# Tuning a minibinder against YedK

Our target was the putative SOS response-associated peptidase YedK from Azonexus fungiphilus.

Target sequence: MCHSFELKASASLLLRHCPGLPLAAGERIRREQIVPGDQALVVAGGSGWLARWGLVGSFLERAPRQPPLCLDTEGLAERPFYGRLLRHNRCLVPASALAVGGWRLSHRRGRLLWLAGVCDRHADAGPTCALLTVATNVTVDARIPLILHDDEAAAWLAAGWAPAAGELAELCQPAARPALHAEARCNPGRLPQLAFDFA

Starting binder: MTLEEAKKLLTPEQAKQLDELVEKLKEAYGDKKSDEPLSDESNKKINDIMEELYVFLQSLPKEVSKKVSDIVMESN

Backbone model:
Amino acid sequence: MCHSFELKASASLLLRHCPGLPLAAGERIRREQIVPGDQALVVAGGSGWLARWGLVGSFLERAPRQPPLCLDTEGLAERPFYGRLLRHNRCLVPASALAVGGWRLSHRRGRLLWLAGVCDRHADAGPTCALLTVATNVTVDARIPLILHDDEAAAWLAAGWAPAAGELAELCQPAARPALHAEARCNPGRLPQLAFDFA
Amino acid sequence: MTLEEAKKLLTPEQAKQLDELVEKLKEAYGDKKSDEPLSDESNKKINDIMEELYVFLQSLPKEVSKKVSDIVMESN
């Protein structure tokens, strides 16, 4: 399961993919670690905004204790609520790398990773999102976010288009996904907390 | 409003379904605290239960749905 990702990109690169983003051309985005509950950049409808990672449906009076972060794609299109989000509320989340287990995954050619997601707006929580996830052969037990090629990303956001269950299943085939570079995450030993009590 | 008071606004079938959803959430959260990460298996169960909850809430009158939602989230 992906529990964090990073976004390190120039505004120019992001604007090339989505000109409507509210970014200055000379700006650089340096988000080293985006974790659950953080604001993530989302893209839909030729625009972008910040949405909290942790989906809160508009029917709830308050946020659930653990808002959905990742939704498995298997059978998702047939779900009454989540399937509605797939039909009407698709978004993309750009990332430069994913943290999955002990691995940092990035695009083999250094391009952005376009993560497929869904979003909703809640009266109190504001914009929120969840990522879609697929099974992968990169690690034995890992699921990773669904990563789209540029042409798939454009189709994902197209007005009036919604993937049927078969189309979603085709997007989720591992062999059709962008090639990734995997490197072991260096976990420099965190020194033990120096909090021994002295009697 | 208590869960028992909210159930008076529901049919017997709806009240039974609400009880089942609350119990499923309690089982899926287990003894974990609100700031403690859940396993991937528990997160998947929570996601499935949330879908069931959204469908259930959509079947209720809007004002009843709000009260039921608040109670379920407060108790979990």
């Amino acid at each position: 399961m992906c529990h964090s990702f990073e976004l390190k990109a120039s505004a120019s690169l992001l604007l090339r993919h989505c000109p409507g983003l509210p970014l200055a051309a000379g700006e650089r985005i340096r988000r080293e670690q985006i974790v659950p509950g953080d604001q993530a950049l989302v893209v839909a409808g030729g625009s972008g905004w910040l949405a909290r990672w942790g989906l809160v449906g508009s029917f709830l009076e308050r946020a659930p204790r653990q808002p959905p972060l990742c939704l498995d794609t298997e059978g998702l299109a047939e779900r009454p609520f989540y399937g509605r989000l797939l039909r009407h509320n698709r978004c993309l989340v750009p990332a430069s790398a994913l943290a999955v287990g002990g691995w940092r995954l990035s695009h083999r050619r250094g391009r952005l990773l376009w993560l497929a997601g869904v979003c909703d707006r809640h009266a109190d929580a504001g914009p929120t999102c969840a990522l879609l996830t697929v099974a992968t052969n990169v690690t034995v037990d890992a699921r990773i976010p669904l990563i789209l090629h540029d042409d798939e990303a454009a189709a994902w956001l197209a007005a009036g288009w919604a993937p049927a269950a078969g189309e979603l299943a085709e997007l989720c085939q591992p062999a059709a996904r962008p090639a990734l570079h995997a490197e072991a995450r260096c976990n420099p030993g965190r020194l033990p907390q120096l909090a021994f009590d002295f009697a | 409003m208590t869960l028992e008071e909210a159930k008076k606004l529901l049919t017997p079938e709806q009240a039974k379904q609400l009880d089942e959803l609350v119990e499923k959430l309690k089982e899926a959260y287990g003894d974990k605290k609100s700031d403690e990460p859940l396993s991937d298996e528990s997160n998947k169960k929570i996601n499935d239960i949330m879908e069931e909850l959204y469908v259930f809430l959509q079947s209720l009158p809007k004002e009843v749905s709000k009260k039921v939602s608040d109670i379920v989230m407060e108790s979990n």

Every structure and binding outcome here is a prediction, untested by experiment.

## 1. Position 73

We began with M to W at position 73, in the binder's fourth helix, where methionine lay against target R62 and P64. Modeling suggested that the binder lost affinity, so we kept the parent. Tryptophan added contact with target L60 and a hydrogen bond to R62's backbone, leaving the loss unexplained by contacts.

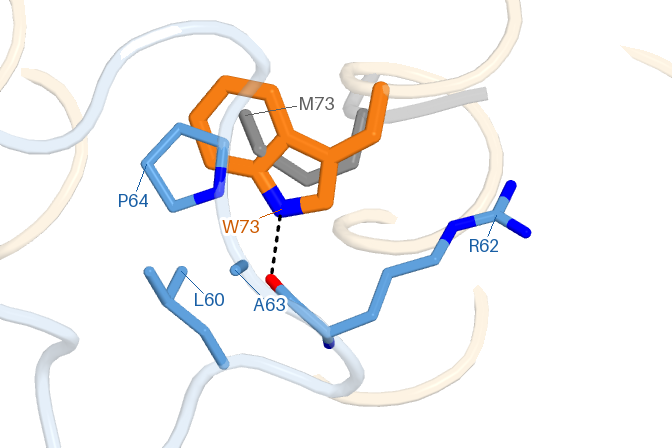
M to W at position 73 beside target L60, R62 and P64, with the old side chain gray, the new orange and the target blue. In every panel, a dashed line is a polar contact in that particular model; the description keeps to bonds found in a majority of the models.

## 2. Position 75

Next came S to N at position 75, where serine had no lasting target contact. Against the parent, the computed outcome was flat for binding, and serine stayed. Asparagine also went without a steady partner.

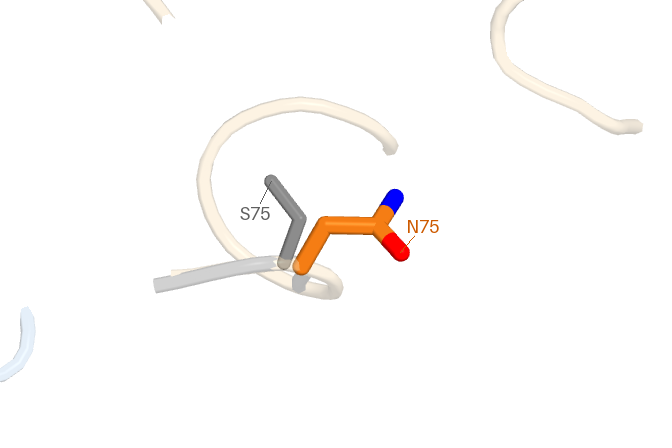
S to N at position 75, with no target residue close enough to draw.

## 3. Position 76

The binder's terminal residue only grazed target R65. For N to E at position 76, the predicted outcome was a gain of affinity, and this became the parent. Glutamate rested against target P64 and R65 and hydrogen-bonded to R65's backbone. Its longer reach probably helped secure this end of the binder.

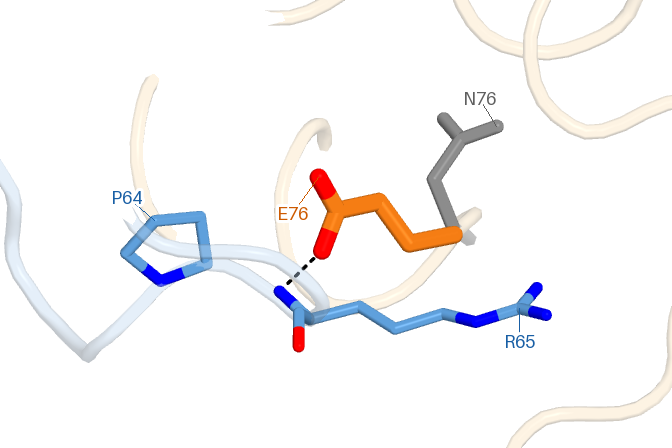
N to E at position 76 beside target P64 and R65.

## 4. Positions 51 and 54

This variant combined E to F at position 51 with Y to V at position 54, in the third helix. Glutamate had contacted target R79 through Y82, hydrogen-bonding to the F81 and Y82 backbone; tyrosine had touched target G57, L60 and F81.

Modeling suggested that the binder lost a great deal of affinity, and we dropped both. It settled into a different pose, with F51 near target L21 and W49. Removing a hydrogen-bonding group and an aromatic ring together may have undone the original fit.

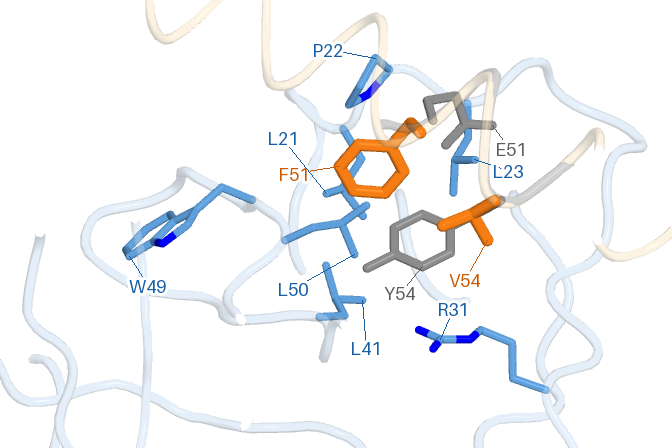
E to F at position 51 and Y to V at position 54 near target L21, R31 and W49, with the old binder laid onto the new pose.

## 5. Position 34

We then tried S to A at position 34, a binder loop residue lying against target R65. Computed binding was level with the parent, which we retained. Alanine merely brushed target R65 and Q66, suggesting that serine's contact contributed little.

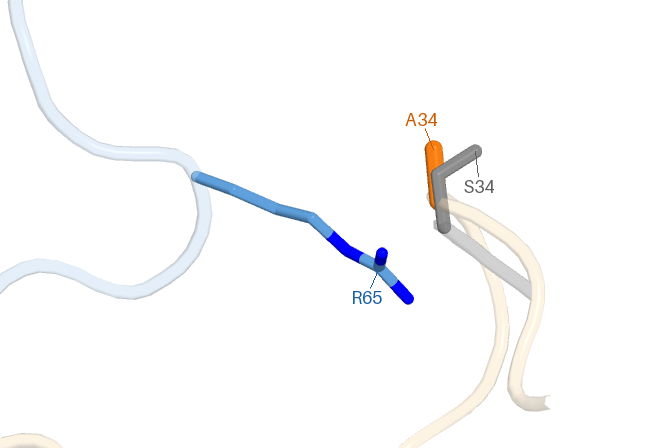
S to A at position 34 beside target R65.

## 6. Positions 29 and 76

Here Y to F at position 29, in the second helix, accompanied E to D at position 76. Tyrosine had touched target R65 and Q66, hydrogen-bonding to Q66's backbone, while glutamate held P64 and R65.

The prediction was a loss of affinity, so neither was kept. The pose shifted, both positions lost their hydrogen bonds, and binder residues 32 to 34 released target R65. The missing hydroxyl, the shorter acid, or both could have been responsible.

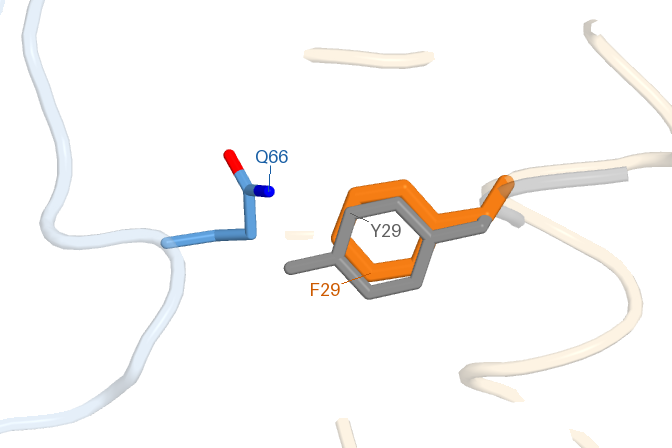
Y to F at position 29 beside target Q66, with the old binder laid onto the new pose.

## 7. Position 69

In the fourth helix, serine touched target L60 and hydrogen-bonded to E61's backbone. Modeling suggested that, upon S to A at position 69, the binder lost affinity, so serine stayed. Alanine made no steady contact, and binder D70 lost its salt bridge to target R62 while approaching the like-charged E61. The hydroxyl probably kept this helix aligned.

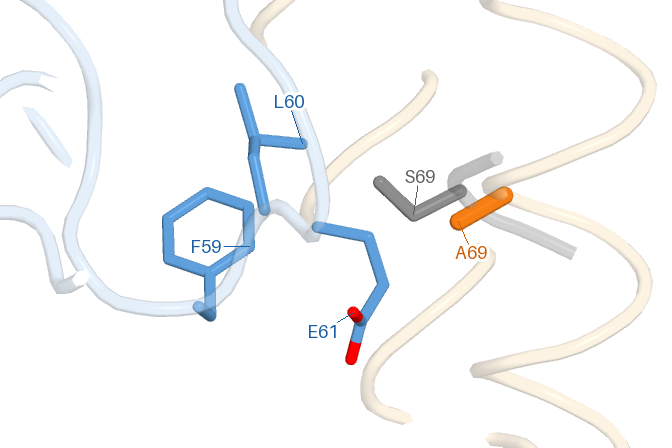
S to A at position 69 beside target F59, L60 and E61.

## 8. Position 47

Next was N to L at position 47, in the third helix. Asparagine touched target P68 and L71 and hydrogen-bonded to C70's backbone. The computed comparison was flat for binding, and the parent stood. Leucine lost that bond but added packing against target Y82, perhaps an even trade.

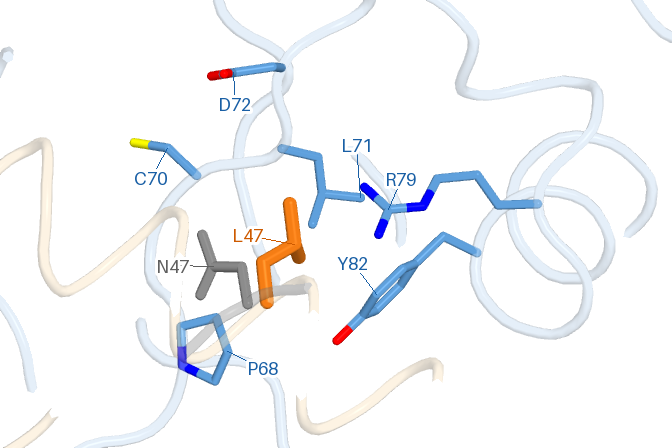
N to L at position 47 among target P68, C70, L71 and Y82.

## 9. Position 66

Binder K66, in the fourth helix, scarcely reached target E61. For K to M at position 66, the prediction was no change in affinity, and we kept lysine. Methionine lay against E61, apparently without net benefit.

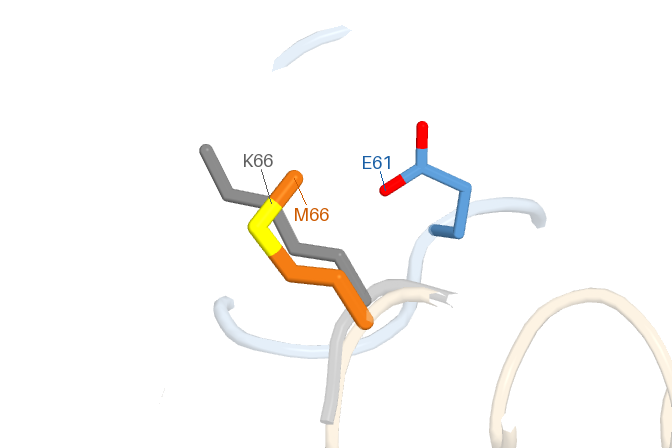
K to M at position 66 beside target E61.

## 10. Positions 50 and 51

We paired M to N at position 50 with E to K at position 51. Methionine had rested on target P64 and P68, and glutamate on R79 through Y82.

Modeling suggested a large loss of affinity, and both were discarded. No reliable binding pose emerged. Asparagine may have suited the nonpolar prolines poorly, and lysine may have repelled target R79, but we could not separate these effects.

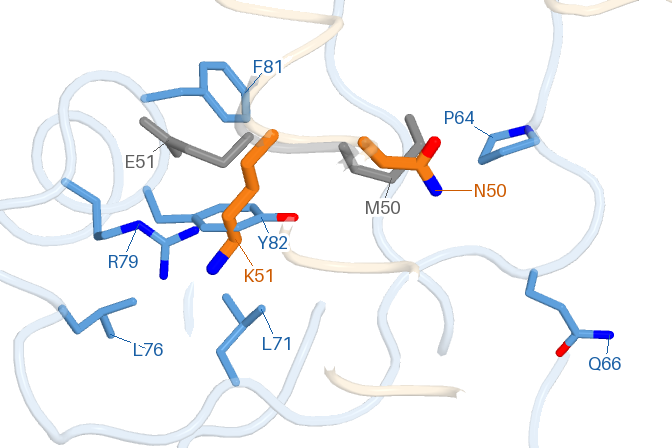
M to N at position 50 and E to K at position 51 near target P64, R79 and Y82, laid onto the earlier design's pose.

## 11. Position 51

Then came E to N at position 51, replacing the glutamate that hydrogen-bonded to the backbone of target F81 and Y82. The computed outcome was positive for binding, giving us a new parent. Asparagine kept the F81 bond and touched R79 and Y82, while binder loop contacts moved from target R65 toward Q66. A shorter, neutral amide may have been easier to bury here.

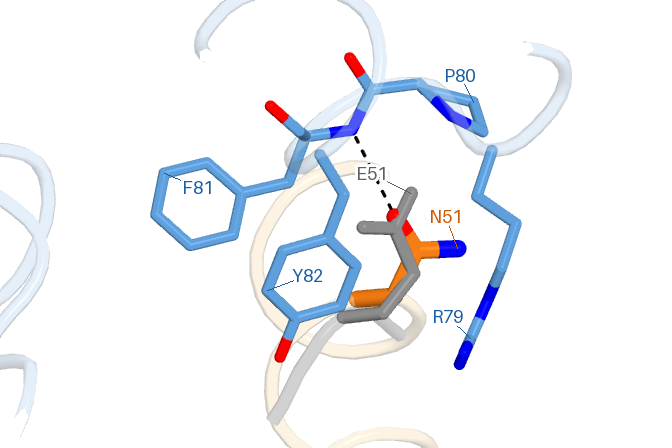
E to N at position 51 beside target R79, F81 and Y82.

## 12. Positions 43 and 73

This variant joined N to Q at position 43, in the third helix, with M to I at position 73. Asparagine had touched target M1 and P68 and hydrogen-bonded to the L69 and C70 backbone; methionine lay against target L60, R62 and P64.

The predicted outcome was a gain of affinity, and both went forward. Glutamine bonded to target Q66's backbone instead, while isoleucine kept methionine's partners. A new hydrogen bond or a more rigid nonpolar side chain might have helped, but neither substitution was tested alone.

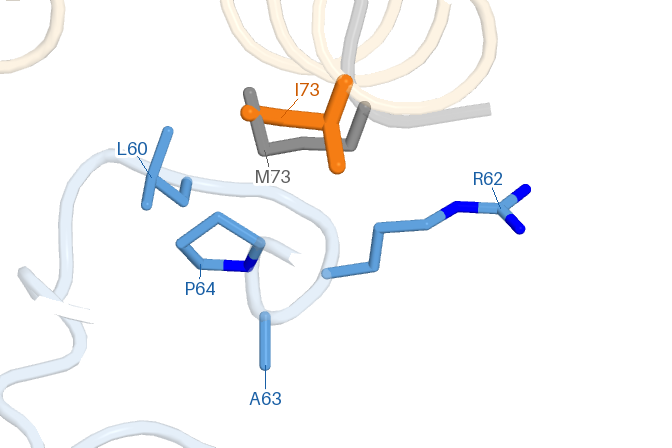
M to I at position 73 beside target L60, R62 and P64.

## 13. Positions 47 and 51

We combined N to H at position 47 with N to D at position 51. These asparagines had hydrogen-bonded to the backbone of target C70 and F81, respectively.

Modeling suggested that the binder lost affinity, so the parent stood. Aspartate gained a salt bridge to target R79, but histidine lacked the C70 bond, and binder M50 left target P64 and P68. Those losses may have outweighed the new charge pair.

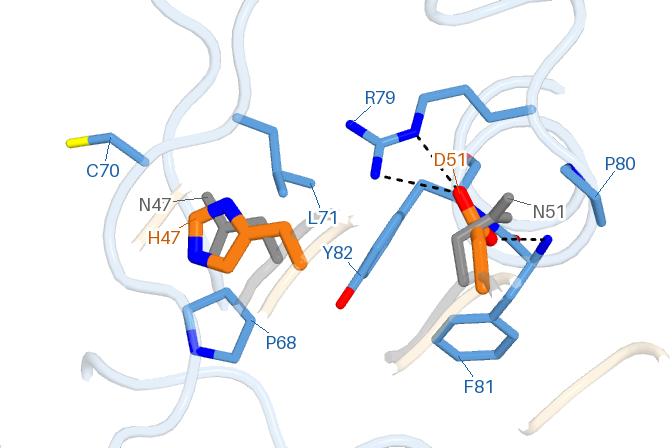
N to H at position 47 and N to D at position 51 near target C70, R79 and F81.

## 14. Position 53

Next came L to V at position 53, where the third helix met target F59. Against the parent, the computed outcome was strongly negative for binding, and leucine stayed. Valine still touched F59, but binder K66 lost its contacts with target S58, F59 and L60. Leucine may have supported that neighboring arrangement.

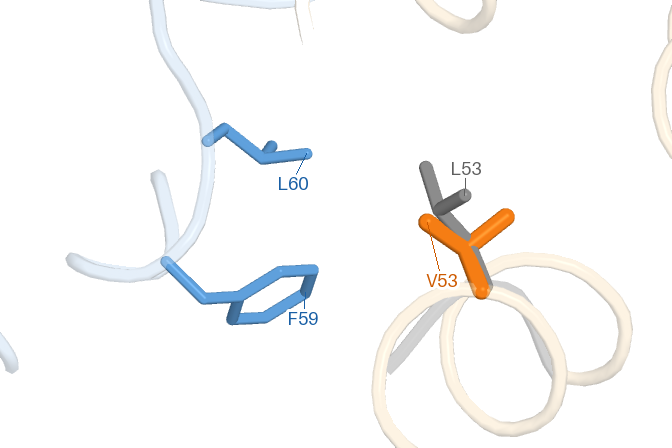
L to V at position 53 beside target F59 and L60.

## 15. Position 54

Binder Y54 now nestled against target F59, P80 and F81. For Y to L at position 54, the prediction was a large loss of affinity, and we retained tyrosine. The variant had no dependable pose. Leucine probably could not replace a broad aromatic face among these rings.

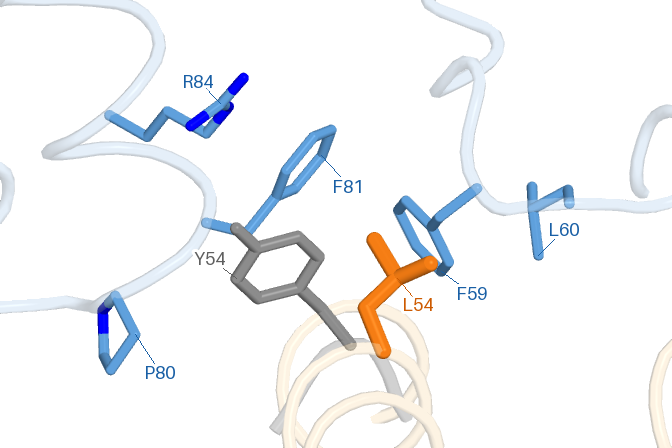
Y to L at position 54 near target F59, P80 and F81, laid onto the earlier design's pose.

## 16. Position 53

We returned to the leucine against target F59 with L to A at position 53. Modeling suggested that the binder lost affinity, and leucine again stayed. Alanine hardly reached F59, and binder K66 released target S58 and F59. Shortening this side chain seemed costly; valine's larger penalty may have reflected its poorer fit in helices.

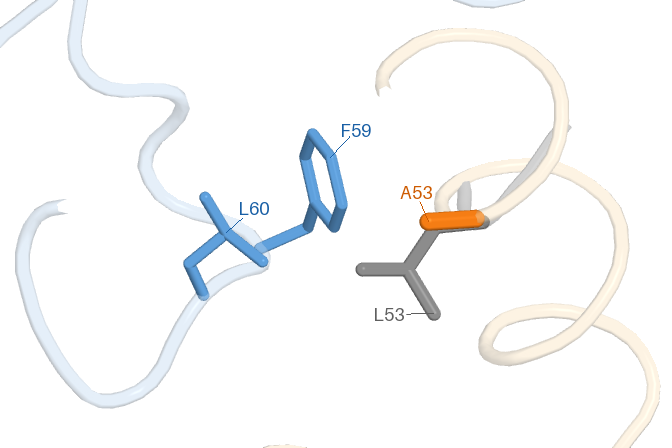
L to A at position 53 beside target F59 and L60.

## 17. Position 43

We tried Q to E at position 43, where glutamine hydrogen-bonded to target Q66's backbone. Computed binding was about level with the parent, which we kept. Glutamate bonded to target H3 instead, apparently a comparable exchange.

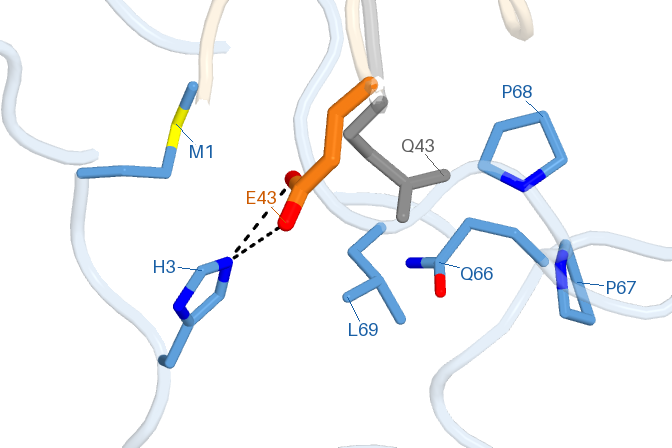
Q to E at position 43 near target H3 and Q66.

## What this target wanted

Variant 12 was the best overall, with a confidently modeled interface and far better predicted binding than the start. It carried N to Q at position 43, E to N at position 51, M to I at position 73 and N to E at position 76.

Final binder: MTLEEAKKLLTPEQAKQLDELVEKLKEAYGDKKSDEPLSDESQKKINDIMNELYVFLQSLPKEVSKKVSDIVIESE

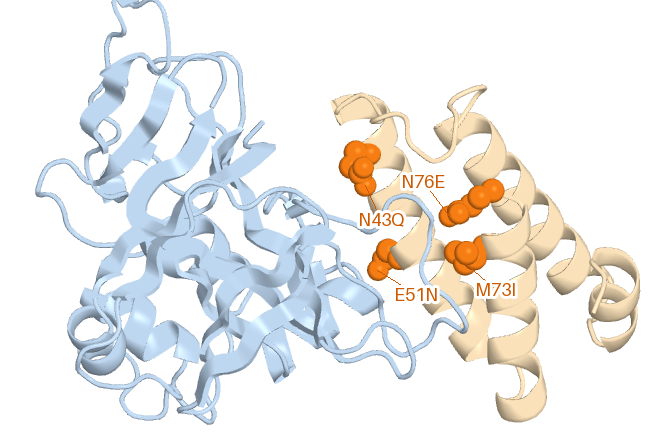
The final complex, with the target pale blue, the binder pale orange and side chains that differ from the start as orange spheres.

The predictions favored a nonpolar center, with binder L53 against target F59 and aromatic Y54 among target F59, P80 and F81. Binder M50 and I73 covered the target's proline-containing loop, though their individual contributions remained uncertain. Around this center, they favored polar side chains that reached the target's backbone: a small amide at binder position 51, a hydroxyl at 69 and glutamate at 76. Binder positions 34, 43, 47, 66 and 75 tolerated the alternatives tried singly.

The predictions argued against shrinking binder L53 or Y54, removing the S69 hydroxyl, or placing tryptophan at 73. They also cautioned against choosing substitutions for added contacts alone, since a new hydrogen bond or salt bridge could accompany weaker predicted binding.